Scientist: The target is a bacterial DUF2780 domain-containing protein: MELIKLLTEKLGVSQDQAQGGAGLLFQLAKDKLGPEDFGQIAQQVPGIDAMVESAPESGMLGSALKGLASGLGGGNAGLGNLAGLAGGFSKLGMDSGMIGKFVPVLLSFVQAKGGEALKGMLSRALS

The starting minibinder is: SSSEADEELADVVRGIIAYLRVLKKEGNSEDVREKAQDIRNVIKATGNEELLEEKEEELDELES

In silico complex, binder last:
């Protein structure tokens, strides 16, 4: 929708890449926030459920890095989620560095719709 | 130690670092610092000293 159009126009990615990449980031936020807080973001992002459903699975690389991070003797589950995010972007045919370009667009979109409080909520959920 | 595996690791690390730099600008410094330390440890565990040297400055920035 509006966000997908912004991503394709600003970043030069395909519609499938924009939808999948946004889906990966929103899925991470949804897992962190839970349904009530994520619902506040969803009210401002039309089509967010479809984006999350379009998110590719992290694949073997994400699972392997998660296992390695856990084997280093810590609660490194957050790093595994980030590795999965990077792997998902790669599956969509995007360089992993594109993650850093997606995030500002998502945060700015959410800020324009729901203000700094909603942007802050999303930012913290992505960390 | 395949060159394909090393490139894949470097791509993932670059992506995570780029992601963390954006989040650090948004005020998530403690979480970013922890993740950067975790990345450093993962690279060390894989034995990829070249990647660690290449990313040392960026990791130091994230941990600052």
């Amino acid at each position: 929708m509006e966000l997908i159009k912004l991503l394709t126009e600003k970043l030069g990615v395909s519609q499938d890449q924009a939808q999948g990449g946004a889906g990966l980031l929103f899925q991470l936020a949804k897992d962190k926030l839970g349904p009530e807080d994520f619902g506040q973001i969803a009210q401002q992002v039309p089509g967010i459920d479809a984006m999350v459903e379009s998110a590719p699975e992290s694949g073997m690389l994400g699972s392997a890095l998660k296992g390695l991070a856990s084997g280093l003797g810590g609660g490194n589950a957050g790093l595994g989620n980030l590795a999965g995010l990077a792997g998902g972007f790669s599956k969509l045919g995007m360089d992993s560095g594109m993650i850093g370009k997606f995030v500002p667009v998502l945060l700015s979109f959410v800020q324009a719709k729901g203000g700094e409080a909603l942007k802050g909520m999303l930012s913290r959920a992505l960390s | 130690s395949s060159s394909e595996a090393d490139e894949e690791l470097a791509d993932v690390v670059r992506g995570i670092i780029a992601y963390l730099r954006v989040l650090k600008k948004e005020g998530n410094s403690e979480d970013v610092r922890e993740k950067a330390q975790d990345i450093r440890n993962v690279i060390k565990a894989t034995g990829n000293e070249e990647l660690l040297e290449e990313k040392e400055e960026e990791l130091d920035e994230l941990e600052s």

Colleague: Every structure and outcome here is a computed prediction, not an experimental measurement.

Scientist: The first trial changes the binder's Y to K at position 19, K to Q at 35 and V to A at 42. What happens?

Colleague: It underperforms badly in silico, with no reliable bound arrangement. Y19, on the binder's first helix, normally rests against the target's L82, L85, I99, V103 and L126. Charged lysine probably suits that greasy patch poorly, though the other substitutions may contribute.

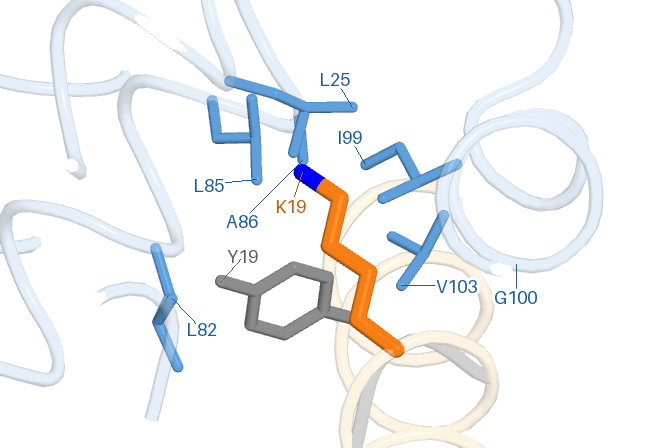
Y to K at position 19, overlaid on the earlier pose near target L82, L85 and V103, with the old side chain gray, the new orange and target residues blue. The close-ups each come from a single predicted structure, whose polar contacts are dashed; only those that persist from model to model count as bonds in the text.

Scientist: What about I to V at position 39, on the second helix?

Colleague: Predicted binding holds steady. Isoleucine lies against target L79 and the shorter valine only grazes it, so that contact seems dispensable. The template, our best design so far, stays.

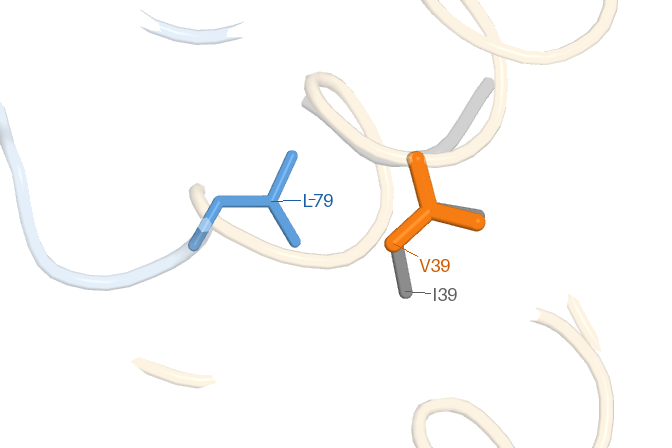
I to V at position 39, beside target L79.

Scientist: And R to K at position 14?

Colleague: It ties in silico and is not kept. Lysine forms a salt bridge with target D95, where arginine has no lasting contact, but that brings no clear advantage.

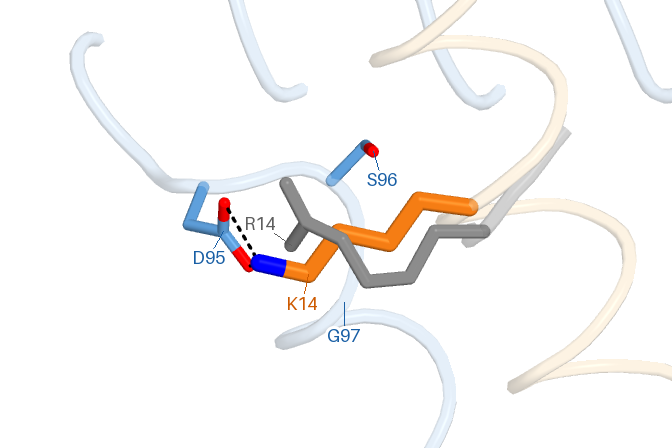
R to K at position 14, near target D95, S96 and G97.

Scientist: Suppose we pair I to L at position 16 with Y to Q at 19?

Colleague: The modelled interaction gets far weaker, and no dependable pose emerges. In the template, I16 meets target L79, L82 and A83, while Y19 also hydrogen-bonds to the L126 backbone. Both trials replacing Y19 with a polar, nonaromatic residue lose the pose, which suggests the ring matters, though neither isolates it.

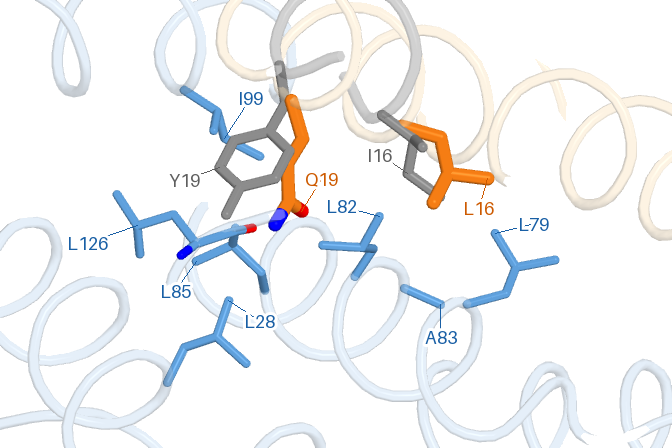
Y to Q at position 19 and I to L at 16, overlaid on the earlier pose near target L79, L82 and L85.

Scientist: Next, V to T at position 22 and L to K at 23?

Colleague: They are predicted to diminish binding sharply, leaving the pose uncertain. Binder V22 covers target G100, V103 and P104, and L23 touches L126 and S127. Adding polarity to this mostly nonpolar contact is plausibly the cost.

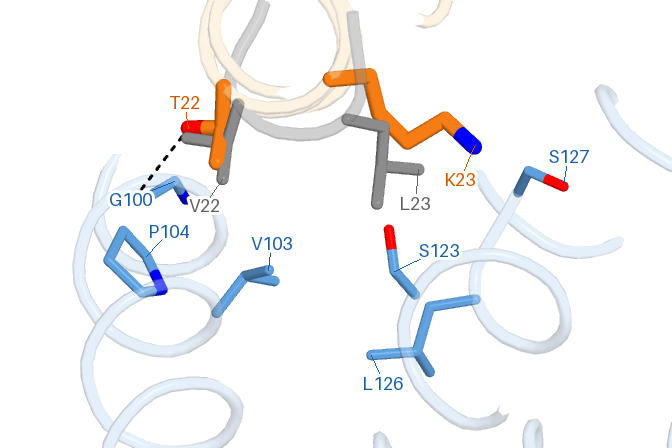
V to T at position 22 and L to K at 23, near target V103, P104 and L126.

Scientist: How does N to F at position 28, in the binder's loop, fare?

Colleague: It outperforms in silico and becomes the template. Asparagine hydrogen-bonds to target S123 and touches S127, whereas phenylalanine spreads across S123, R124 and S127. Broader coverage apparently outweighs the hydrogen bond.

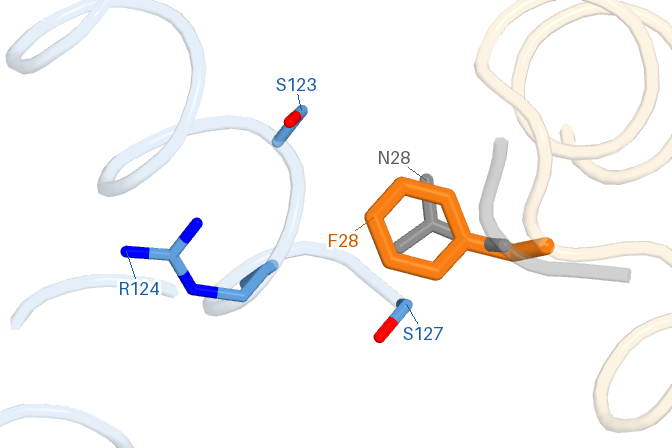
N to F at position 28, beside target S123, R124 and S127.

Scientist: What does R to K at position 14 do in this template?

Colleague: This time it is predicted to boost binding, and it is kept. Both residues now form a salt bridge with target D95, but lysine also nestles against it, and binder G15 gains a backbone hydrogen bond to target S96. The benefit seems to depend on context.

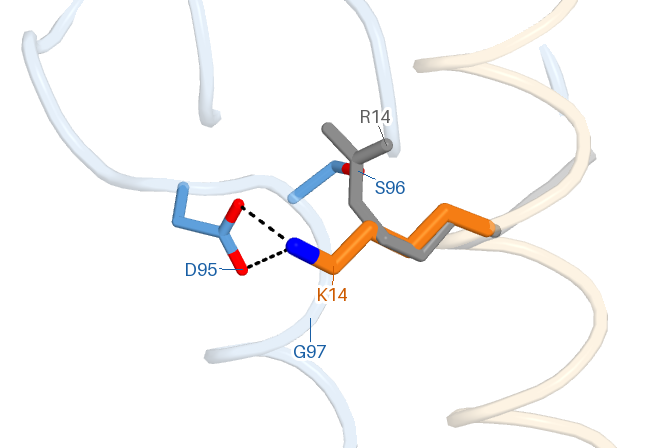
R to K at position 14, with target D95, S96 and G97.

Scientist: Then I to M at position 16, K to Y at 35 and V to F at 42?

Colleague: The modelled interaction gets stronger, and all three carry forward. M16 keeps isoleucine's partners, while position 35 shifts from target L82 to G78 and L79. F42 adds target L65, A69 and L79 to valine's L68 and L72. A large ring should suit that leucine-rich surface, but the credit is shared.

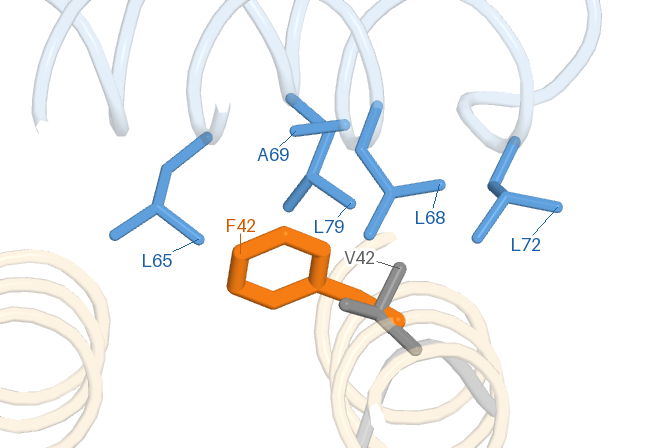
V to F at position 42, among target L65, L68, A69, L72 and L79.

Scientist: What of D to N at position 11 with D to T at 38?

Colleague: That pair underperforms heavily in silico. N11 removes a negative charge near target D95 and still hydrogen-bonds to S96, and T38 retains target L79. Binder F42 loses L79, but the contacts don't explain so large a drop.

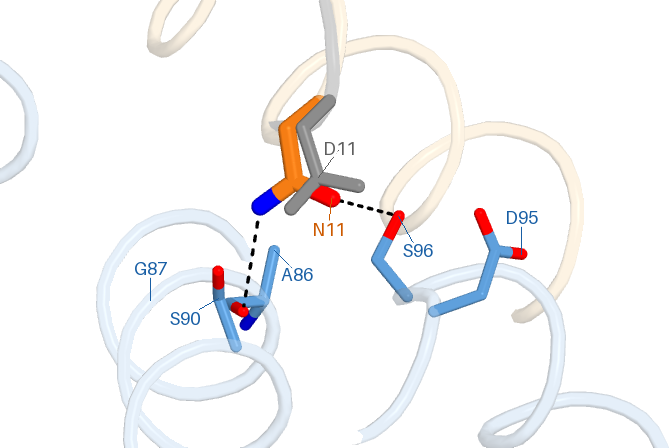
D to N at position 11, near target A86, D95 and S96.

Scientist: And Y to F at position 35 with D to M at 38?

Colleague: Predicted binding falls steeply. F35 keeps target G78 and L79, M38 adds G73, and binder F42 again loses L79. Losing tyrosine's hydroxyl or adding bulk at 38 might matter, but the cause is unclear.

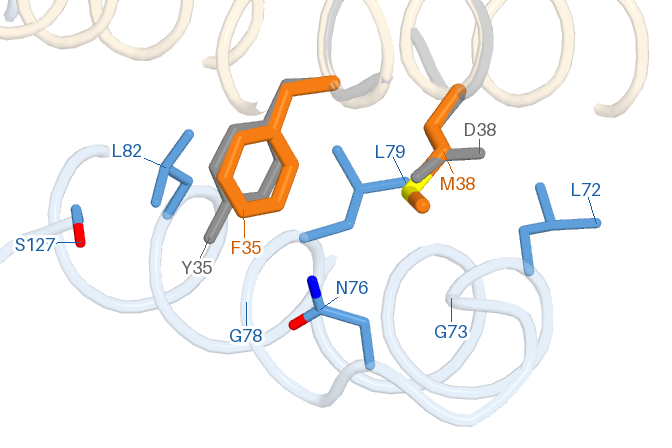
Y to F at position 35 and D to M at 38, near target G73, G78 and L79.

Scientist: Consider A to P at position 5, D to Y at 11 and N to D at 41.

Colleague: Together they outperform in silico and enter the template. Y11 replaces an acid near target D95 with a ring touching L61, A86, S90, D95 and S96, and hydrogen-bonds to the S90 and M94 backbones. Positions 5 and 41 hardly engage the target before or after, so tyrosine is the likeliest contributor.

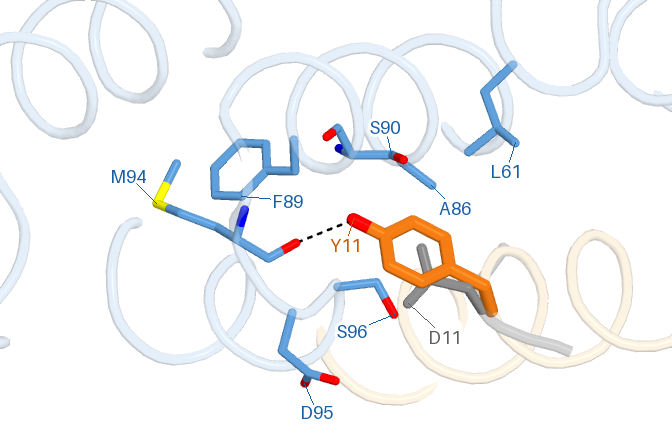
D to Y at position 11, near target A86, S90, M94 and D95.

Scientist: What follows from Y to E at position 11 and Y to K at 35?

Colleague: The modelled interaction gets weaker, so both tyrosines stay. E11 puts negative charge back beside target D95 and gives up most of the ring's contacts. Y35 in this template touches target G78 and hydrogen-bonds to the S127 backbone, while lysine only skims the surface. Either loss could be responsible.

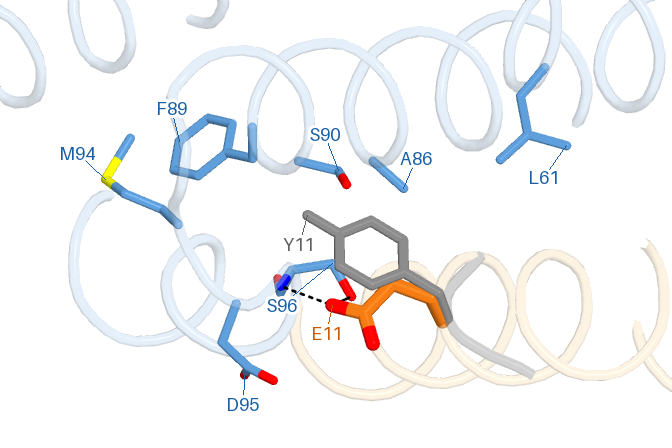
Y to E at position 11, near target S90, D95 and S96.

Scientist: How about V to I at position 12 and F to V at 42?

Colleague: They are predicted to diminish binding and are dropped. I12 adds target L65 to A83 and A86, but V42 gives up L65 and L68, reaching just A69 and L72. Valine may be too small here, although I12 could also disturb the fit.

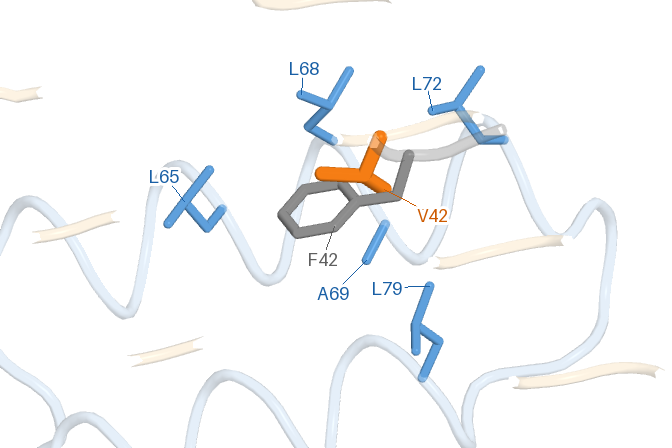
F to V at position 42, near target L65, L68, A69 and L72.

Scientist: And D to R at position 41?

Colleague: It makes no real difference in silico, so D41 stays. Both residues merely brush the uncharged target L72, which probably explains why reversing the charge matters little.

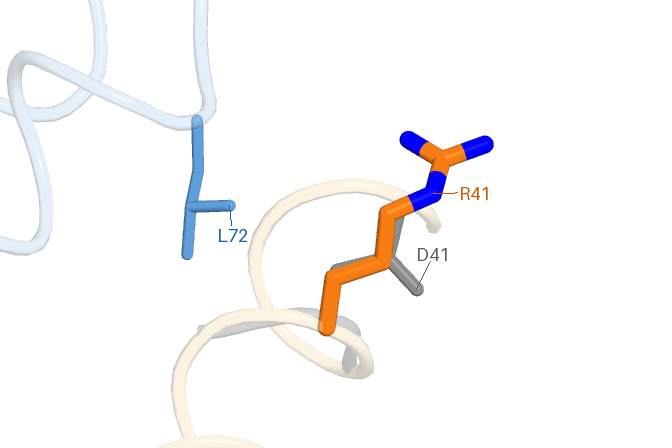
D to R at position 41, beside target L72.

Scientist: What about F to M at position 42?

Colleague: Predicted binding is essentially unchanged, and F42 remains. Methionine keeps target L68 and trades L65 and A69 for L79. A sizeable hydrophobic side chain seems sufficient, with or without a ring.

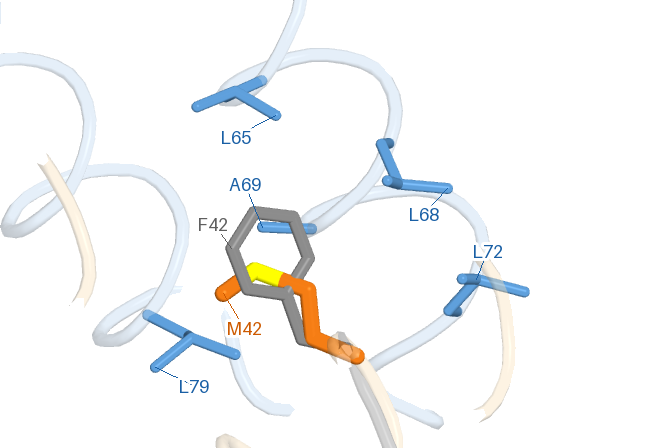
F to M at position 42, near target L65, L68 and L79.

Scientist: Now E to F at position 8 and D to G at 38?

Colleague: The pair outperforms in silico and is adopted. Glutamate touches only target L61, while F8 covers L61, G62 and L65, a better chemical match for leucines. G38 gives up a hydrogen bond to target N76 and most contact with L79, but binder Y35 gains L79 and L82, perhaps using the freed space. Either substitution could drive the improvement.

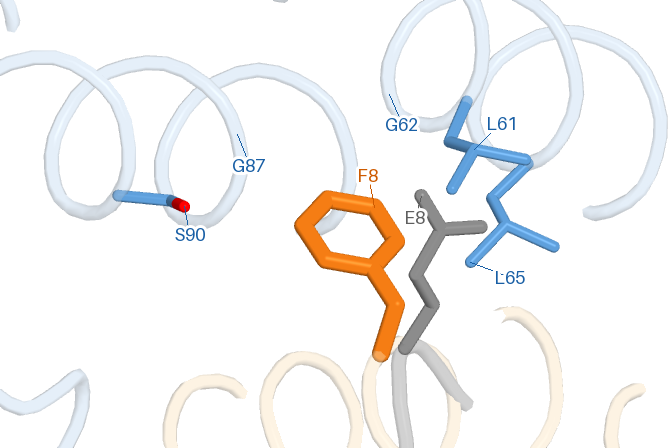
E to F at position 8, beside target L61, G62 and L65.

Scientist: And V to A at position 22?

Colleague: The modelled interaction stays level, and V22 is retained. Alanine keeps target V103 but loses G100 and P104, so full coverage there appears optional.

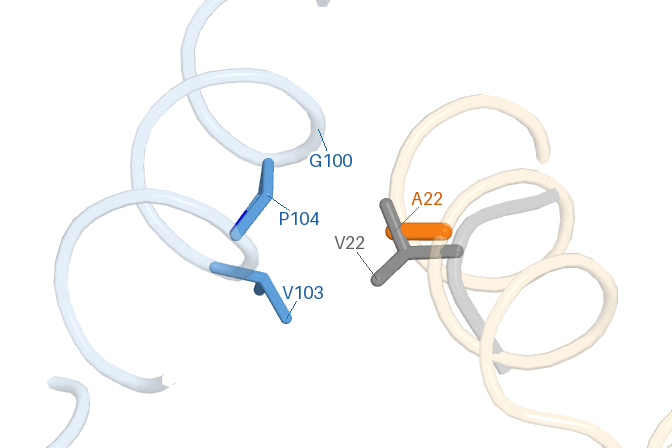
V to A at position 22, near target G100, V103 and P104.

Scientist: Which design is best overall?

Colleague: The template that gained F8 and G38. It far outperforms the start in silico, with a confidently predicted interface: SSSEPDEFLAYVVKGMIAYLRVLKKEGFSEDVREYAQGIRDFIKATGNEELLEEKEEELDELES

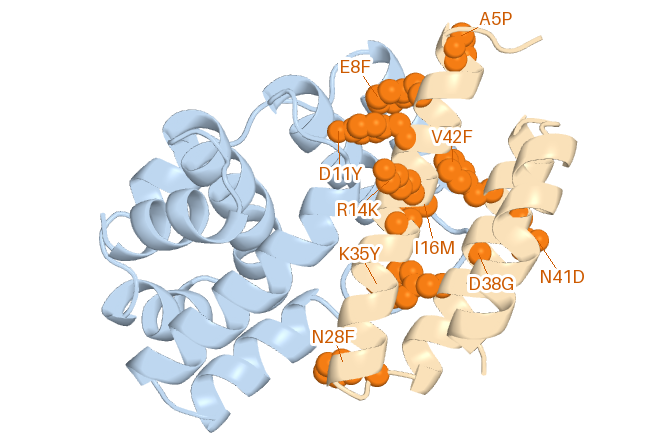
The final complex, target pale blue and binder pale orange, with side chains that differ from the start as orange spheres.

Scientist: So what does this target want from a binder?

Colleague: The predictions favor broad hydrophobic coverage, edged with polar contacts. On the binder's first helix, that means F8, V12 and M16 against target L61, L65, L79 and A83, and Y19 against the patch around L85 and V103. Y11 and K14 suit the region around target D95, and E26 pairs with target K119. The loop favors phenylalanine at 28. The second helix favors Y35, hydrogen-bonding to the backbone around target G75 to G78, and phenylalanine or methionine at 42. Positions 39 and 41 look tolerant, and 22 accepts alanine.

The predictions argue against polar replacements at 19, 22 and 23, an acid at 11, a small residue at 42, and threonine or methionine at 38, though each of those warnings comes from combined substitutions.